# Redesigning a minibinder against a GFA family protein

We begin with a helical minibinder of 66 residues, sitting against a GFA family protein from Paracoccaceae. Every structure we discuss, and every effect on binding, is a computed prediction rather than a measurement.

Here is the target: MTATRTGACLCGAVRYAAQTDATTLGACLCDQCRRHTGSLLVGLGVMADALRWDGAPATYRSSDWAERGFCPACGSTLFYRVTAGPMAGYTSLAAGTLDDTSGLVLTHEYYSDACTAYRLAGDHARITRAETIAKFSGAEG

And here is our starting design: SALDHYRYMFPDHAEAIIRRVREALVAKVGPKRADEIMAMPVDEAIDAMKREGFTPEELAQIFPPP

Predicted structure:
């Protein structure tokens, strides 16, 4: 059953609505996600064509295949998005910007050993840097 | 297998992603070889794709980091 998931940045200047039945959250502790957020990125995966914006996020092209979105007024992290290749349009919405997280479940944590000073509690799968790289190409991101 | 990778990493979107990835592989190596590669473990699939002439950029587009 498709539902509407809405969210906004801290100041309200950038808002979104996503039509999705996605229920799984993933957490990423890689360097880029930590630097972009100041901590880690917990995301809800949606496709860009299911997503509508009110206000314009600013973007930073983080690689030839990806961009990261944030509010230009208040700085809130909004998304990671694949921009090239067969996965283009895949968007990880920052779960902290969702208005209602009911029914969402954290299922995976990636690069789980990249930061030992803090980590998420729970029984979700934890995938080390080495395991994450082994599941992706040898190209480092 | 490479198929299991997408089901594990993107559980809500796996089948749509798999279809798109297969189409991209087919375009470069044909349907028989694409199906062979997608049935391999990911590390073997990557090595096979390198031998087929996929660039590092093309590999990252098929197996992007999260």
């Amino acid at each position: 059953m498709t539902a509407t998931r809405t969210g906004a940045c801290l100041c309200g200047a950038v808002r979104y609505a996503a039509q999705t039945d996605a229920t799984t959250l993933g957490a990423c502790l890689c360097d880029q996600c930590r630097r972009h957020t100041g901590s880690l990125l917990v995301g809800l995966g949606v496709m860009a064509d299911a997503l509508r914006w009110d206000g314009a996020p600013a973007t930073y092209r983080s690689s030839d295949w990806a961009e990261r979105g944030f509010c230009p007024a208040c700085g809130s992290t909004l998304f990671y998005r694949v921009t090239a290749g067969p996965m283009a349009g895949y968007t990880s919405l920052a779960a902290g910007t969702l208005d209602d997280t009911s029914g969402l479940v954290l299922t995976h944590e990636y690069y789980s050993d990249a930061c030992t000073a803090y980590r998420l509690a729970g029984d979700h799968a934890r995938i080390t840097r080495a395991e994450t790289i082994a599941k992706f190409s040898g190209a480092e991101g | 297998s490479a198929l299991d990778h997408y089901r594990y990493m993107f559980p809500d979107h796996a089948e749509a992603i798999i279809r798109r990835v297969r189409e991209a592989l087919v375009a470069k190596v044909g349907p028989k070889r694409a199906d062979e590669i997608m049935a391999m473990p990911v590390d073997e699939a990557i090595d096979a794709m390198k031998r087929e002439g996929f660039t590092p950029e093309e590999l990252a587009q098929i197996f992007p980091p999260p």

On the binder's first helix, His5, Tyr8 and Met9 meet a target patch made of His108, Tyr110, Ile127, Lys135 and Phe136. In the following loop, Asp12 and His13 hydrogen-bond to the target's backbone. The second and fifth helices gather around the target's Pro86 and Met87, and the proline-rich tail runs past the target's Trp65, Tyr80 and Phe136.

We compare each mutant with the parent sequence, meaning the best design so far.

## Y8W and L59A

We first make Y8W and L59A, and computed binding stays about level. Trp8 keeps the tyrosine's contacts with the target's His108, Ile127 and Lys135, and its larger ring also reaches Ala125. Binder position 59 has no lasting contact as either leucine or alanine. The extra reach brings no evident net gain, so we keep the starting design.

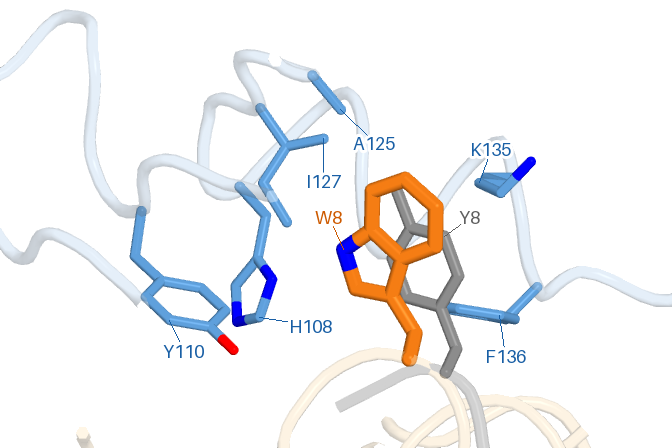
Y8W, with the old side chain in gray, the new one in orange, and target residues including His108, Ala125, Ile127 and Lys135 in blue. Only one of the repeated predictions is pictured each time, with dashes for its possible hydrogen bonds; some don't hold up in repeat predictions, and the text doesn't count them.

## F10A and P56A

For F10A with P56A, the predicted effect is roughly neutral. The binder's Phe10 lies against the target's Met87 and Tyr90, whereas alanine reaches only Tyr90. Binder position 56 stays off the interface. The ring seems dispensable in this pairing, but the parent sequence stays.

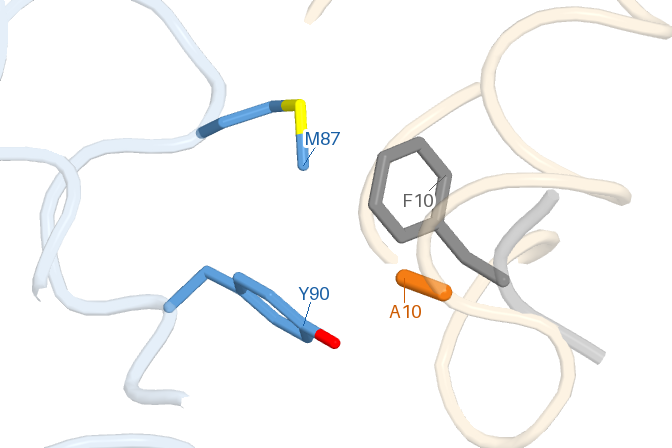
F10A beside the target's Met87 and Tyr90.

## Y8N and I46S

Y8N and I46S together leave computed binding essentially unchanged. Asn8 gives up packing against the target's His108, Ile127 and Lys135, and makes a backbone hydrogen bond to His108. Ser46 loses the isoleucine's contact with target Ser137, while the binder's Pro65 picks up target Glu140. Perhaps gains and losses cancel. Neither mutation is kept.

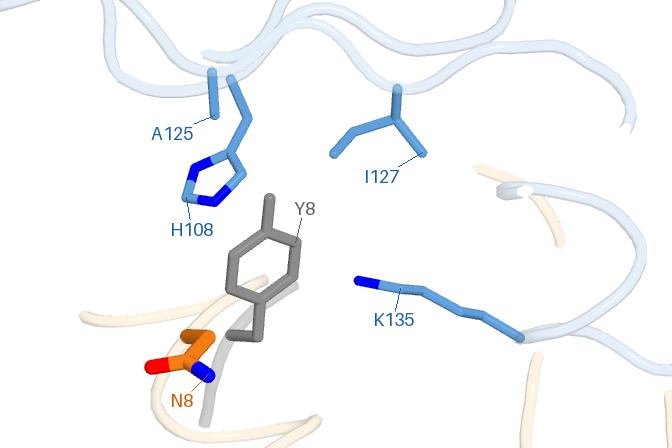
Y8N near the target's His108, Ala125, Ile127 and Lys135.

## I46L and I62R

The pair I46L and I62R is expected to hurt. In the parent sequence, Ile46 touches the target's Ser137 and Ile62 rests on its Pro86. The mutant cannot be placed reliably, so we have no new contacts to inspect. A charged arginine may be a poor partner for a nonpolar proline ring, though either mutation could be responsible. We drop both.

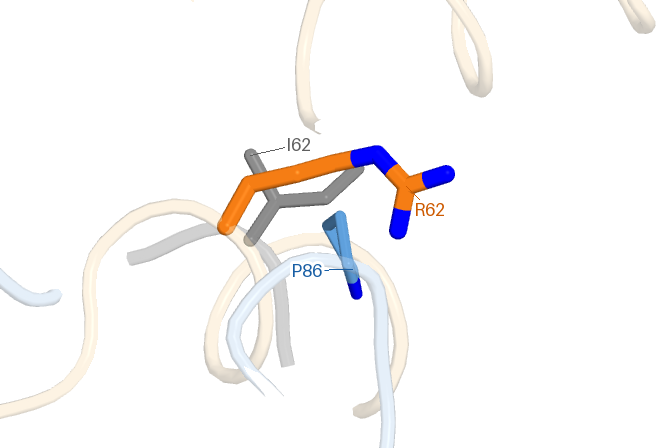
I62R with the target's Pro86.

## P65R

With P65R alone, computed binding hardly moves. The binder's Pro65 lies against the target's Trp65, while the longer, flexible arginine lies against its Tyr111 and Phe136. The backbone hydrogen bond to target Tyr80 survives. This looks like an even trade of aromatic partners, and we stay with the parent sequence.

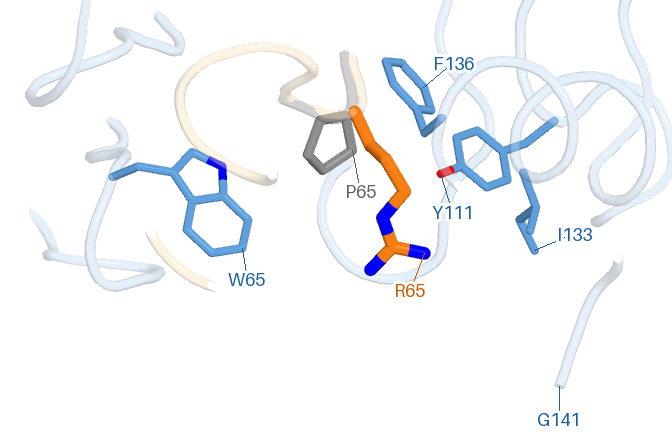
P65R among the target's Trp65, Tyr111 and Phe136.

## M9F, P31A and P65R

Now we combine M9F, P31A and P65R, and the modelled interface improves. The binder's Met9 touches the target's Tyr110 and Phe136. Phe9 keeps both and adds His108, Ile127 and Lys135, although the backbone hydrogen bond to Tyr110 goes, and the binder's Tyr8 lets go of Ile127 and Lys135. Binder position 31 remains out of contact, and Arg65 leans on target Phe136.

Since P65R alone is neutral, a broad ring filling this largely aromatic patch is a likely explanation, but we cannot separate it from the other mutations. All three enter the parent sequence.

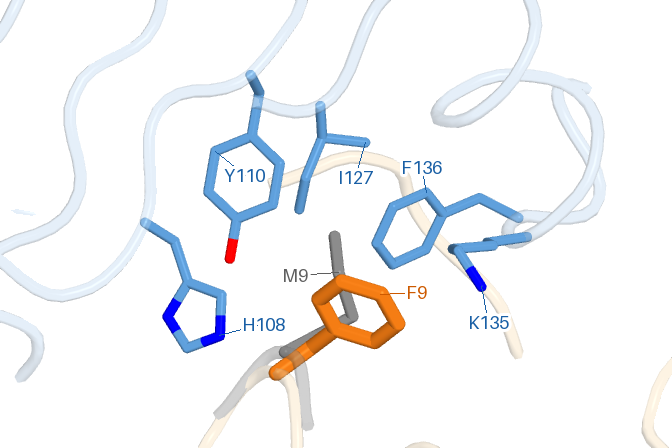
M9F against the target's His108, Tyr110, Ile127, Lys135 and Phe136.

## F9L

The single mutation F9L is computed to be unfavorable. Leu9 behaves much like the original methionine: it touches the target's Tyr110 and Phe136 and restores the backbone hydrogen bond, but misses His108, Ile127 and Lys135. We can infer that being hydrophobic is not enough here, and that the ring's size and flat shape matter. Phe9 stays.

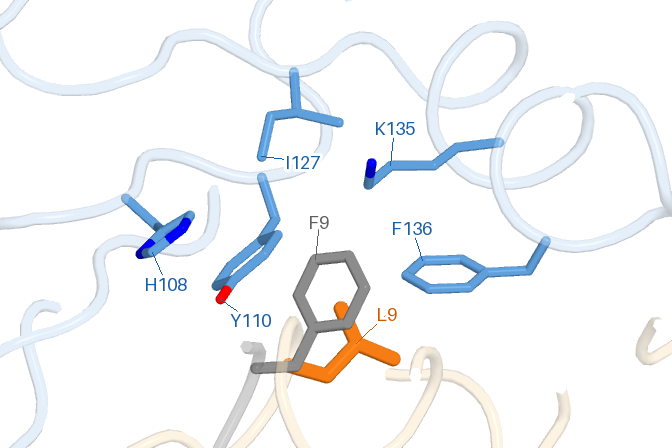
F9L with the target's His108, Tyr110, Ile127, Lys135 and Phe136.

## P64W

When we make P64W, computed binding goes down. The binder's Pro64 touches the target's Met87, and tryptophan extends to its Trp65, Tyr80 and Val82 as well. The binder's first helix also gains contacts, so the contacts do not explain the result. Possibly proline's rigid backbone helps shape the tail. We keep the proline.

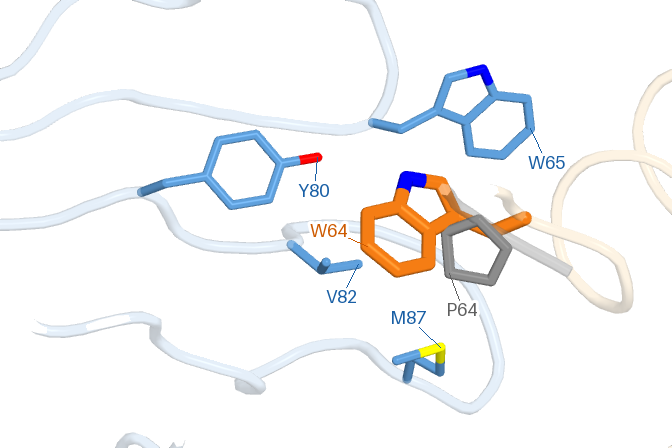
P64W among the target's Trp65, Tyr80, Val82 and Met87.

## Y8L, A24G and A60E

For Y8L, A24G and A60E, the predicted effect is strongly negative. In the parent sequence, these positions meet the target's His108, Pro86 and Trp65, respectively. The mutant has no dependable bound arrangement, so we can only speculate. Glycine may loosen the second helix, glutamate brings charge to a nonpolar contact, and leucine removes an aromatic ring. None is carried forward.

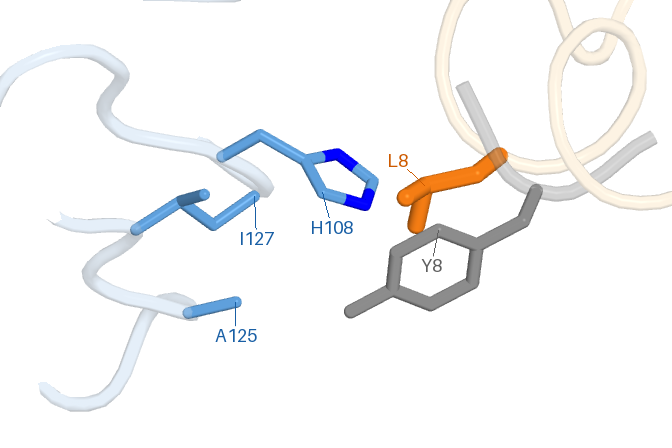
Y8L, laid onto the parent sequence's pose, near the target's His108, Ala125 and Ile127.

## R20Y

R20Y is expected to hurt. The binder's Arg20 rests against the target's Pro86 and hydrogen-bonds to the backbone of its Ala88. Tyrosine keeps the packing but loses the bond, which suggests that this loop suits a long, flexible hydrogen-bond donor. We retain arginine.

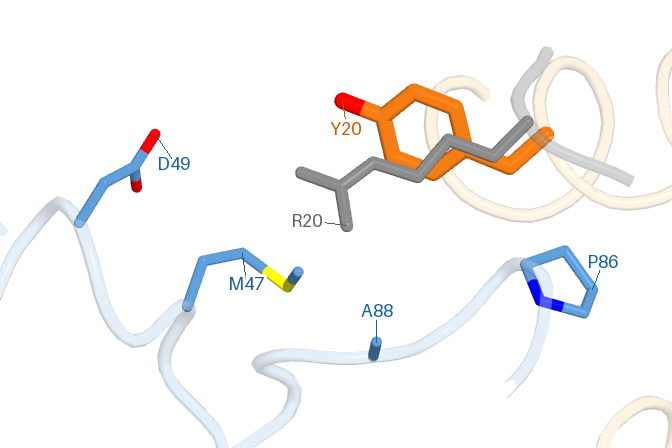
R20Y near the target's Pro86 and Ala88.

## L3A

With L3A, computed binding goes up sharply. Neither leucine nor alanine at this first-helix position makes a lasting contact with the target. Elsewhere, the binder's Arg65 gains target Ala139, but that hardly explains so large an effect. The smaller side chain may let the binder's own fold settle differently. This mutant becomes the parent sequence.

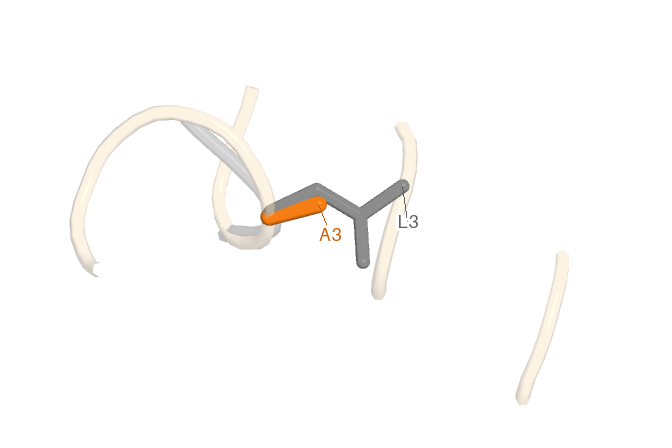
L3A, with no target residue close enough to be drawn.

## A2V and E57L

Together, A2V and E57L are computed to be favorable. On the binder's fifth helix, Glu57 holds a negative charge close to the target's Asp64. Leucine removes that charge and settles against both Asp64 and the neighboring Trp65. The binder's Arg65 also gains a hydrogen bond between its backbone and that of target Gly138.

Relief of repulsion is a plausible reason, though binder position 2, out of contact before and after, could contribute indirectly. We carry both mutations forward.

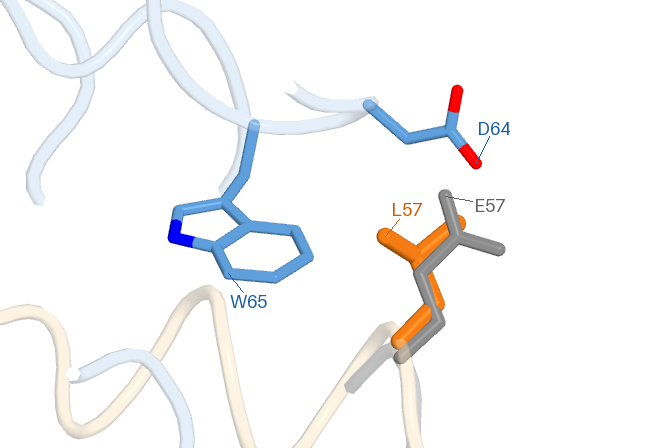
E57L beside the target's Asp64 and Trp65.

## L59F and P64V

We try L59F with P64V, and the modelled interface deteriorates badly. The binder's Leu59 only grazes target Ser137, while Phe59 makes a backbone hydrogen bond to it. Val64 touches the target's Val82 and Met87, just as proline now does. However, the binder's Leu57 loses target Asp64, and Arg65 loses its bond to target Tyr80 while gaining Tyr110, Thr132 and Phe136. As with P64W, the tail may miss proline's rigidity, but the bulkier Phe59 could also matter. We discard the pair.

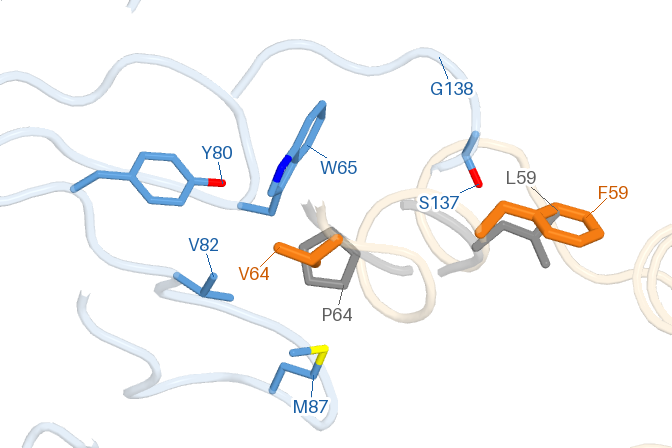
P64V and L59F with the target's Tyr80, Val82, Met87 and Ser137.

## F10Y, A14G and R65H

The predicted effect of F10Y, A14G and R65H is negative. Tyr10 preserves contact with the target's Met87 and Tyr90, and binder position 14 remains off the interface, though glycine could weaken its helix.

In the parent sequence, Arg65 lies along the target's Cys28, Tyr80 and Ala139, with backbone hydrogen bonds to Tyr80 and Gly138. His65 merely brushes target Tyr111, and the binder shifts, with Phe9 losing the target's His108 and Lys135. A loosened tail may be the cause. The parent sequence stands.

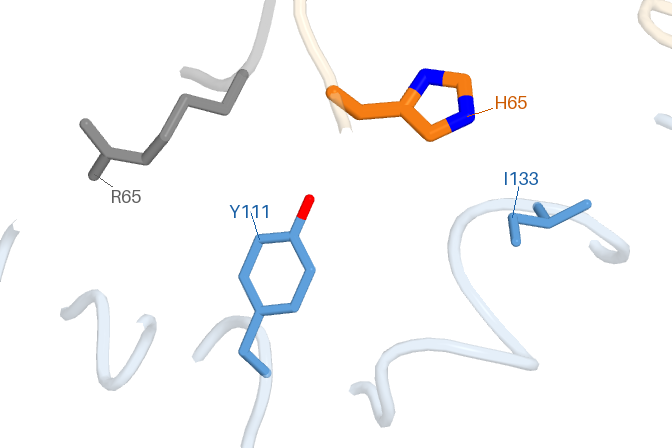
R65H, with the old binder laid onto the new pose, near the target's Tyr111 and Ile133.

## A60L and R65K

A60L with R65K is expected to hurt considerably. Leu60 keeps the alanine's contact with target Trp65 and adds Ser137 and Ala139. Lys65 retains the positive charge, the contact with target Cys28 and the bond to Tyr80, but turns toward Tyr110, Tyr111 and Phe136. Meanwhile, the binder's Phe63 loses its backbone hydrogen bonds to the target's Ser137 and Gly138. Either leucine's bulk or lysine's different tip might displace the tail, and we keep neither.

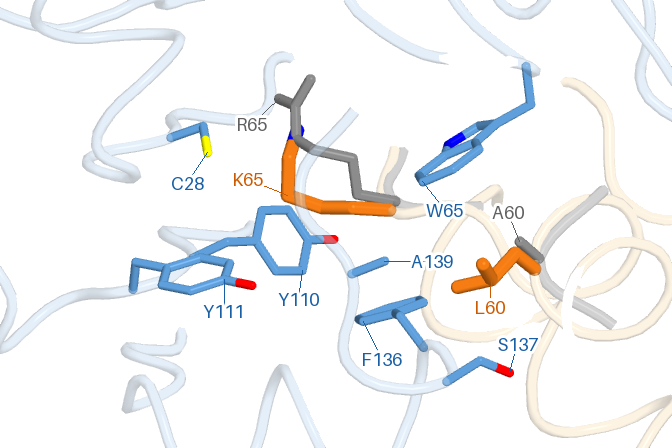
R65K and A60L among the target's Cys28, Trp65, Tyr110, Phe136 and Ser137.

## H5A, Q61L and R65F

On making H5A, Q61L and R65F, we see computed binding go down steeply. Ala5 holds on to the target's Phe136 but loses Lys135, while Leu61 meets the target's Ala84 and Gly85 as glutamine does. Phe65 touches only target Phe136, without the arginine's backbone bonds, and the binder's Phe63 loses its bond to Ser137. Both ends of the binder seem less well seated, so we set this mutant aside.

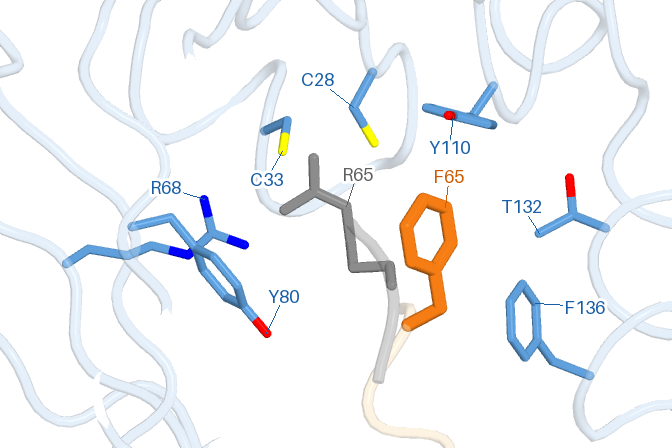
R65F near the target's Cys28, Arg68, Tyr80 and Phe136.

## L59I and F63Y

L59I and F63Y are computed to be highly unfavorable. The binder's Phe63 rests on target Phe136 while its backbone pairs with Ser137 and Gly138. Neither Tyr63 nor Ile59 holds any lasting contact, and the binder moves, with Phe9 leaving target His108 and Arg65 leaving target Cys28. There may be no room for tyrosine's hydroxyl, or isoleucine's branching near the backbone may disturb the fifth helix. We keep the parent sequence.

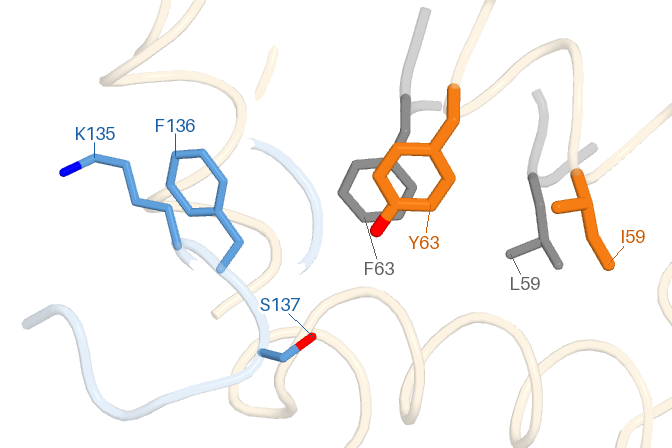
F63Y and L59I with the target's Lys135, Phe136 and Ser137.

## P11L and L57I

With P11L and L57I, the modelled interface deteriorates greatly. Leu11 keeps the proline's contact with target Thr24 and adds His108. But Ile57 comes away from the target's Asp64 and Trp65, and the binder's Arg65 loses its backbone bonds to the target's Tyr80 and Gly138. Side-chain shape may matter at binder position 57, or the loop may miss its proline. Neither mutation is adopted.

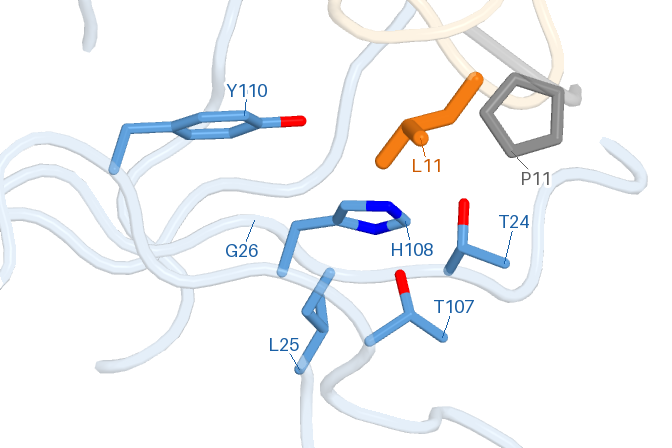
P11L near the target's Thr24, His108 and Tyr110.

## F9M and R65P

F9M and R65P restore two starting residues, and the predicted effect is strongly negative. Met9 touches the target's Tyr110, Lys135 and Phe136 but misses His108 and Ile127. Pro65 meets the target's Trp65 and Ala139 and still bonds to Tyr80, but gives up Cys28 and Gly138. The binder's Phe63 also loses its backbone pairing. Losses at either position could contribute, and we retain Phe9 and Arg65.

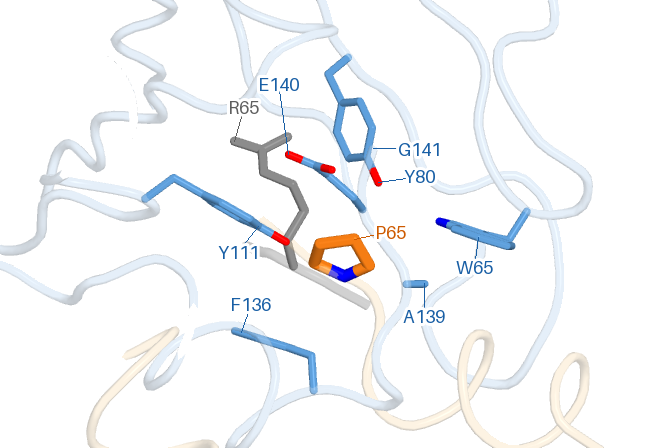
R65P among the target's Trp65, Tyr80, Phe136 and Ala139.

## A2V, L3A, M9F, P31A, E57L and P65R together

Our best design carries these six mutations, and its computed binding is far above that of the starting design, with a confidently predicted interface.

Here is its sequence: SVADHYRYFFPDHAEAIIRRVREALVAKVGAKRADEIMAMPVDEAIDAMKREGFTPLELAQIFPRP

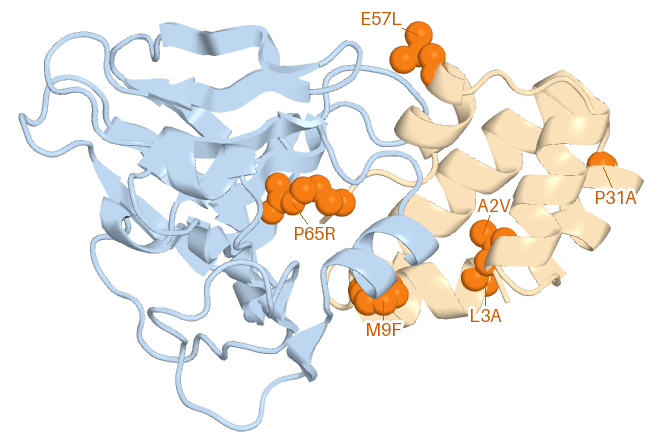
The whole final complex, with the target in pale blue, the binder in pale orange, and side chains that differ from the start as orange spheres.

So what does this target want? The predictions favor phenylalanine at binder position 9, spanning the target's patch of His108, Tyr110, Ile127, Lys135 and Phe136. They favor arginine at binder position 20, bonding to the backbone of the target's Pro86 and Ala88, and leucine at 57, beside its Asp64 and Trp65. The binder's Asp12 and His13 supply hydrogen bonds, and Ile17 and Val21 supply nonpolar packing, though we have no mutants to test them.

In the binder's tail, the predictions favor Phe63, Pro64 and Arg65, with backbone bonds to the target's Tyr80, Ser137 and Gly138. Arg65 is accommodated despite the target's nearby Arg68, although its support, like that for Leu57 and Phe63, comes from combined mutations. Away from the interface, alanine is strongly favored over leucine at binder position 3.

The predictions argue against shrinking Phe9, replacing Pro64, giving up Arg20's hydrogen bonding, or pulling the tail's backbone off the target. More tentatively, they discourage acidic side chains near the target's Asp64 and Trp65. And they give us no reason to add bulk just to touch more of the target, since a larger side chain can gain contacts while computed binding goes down.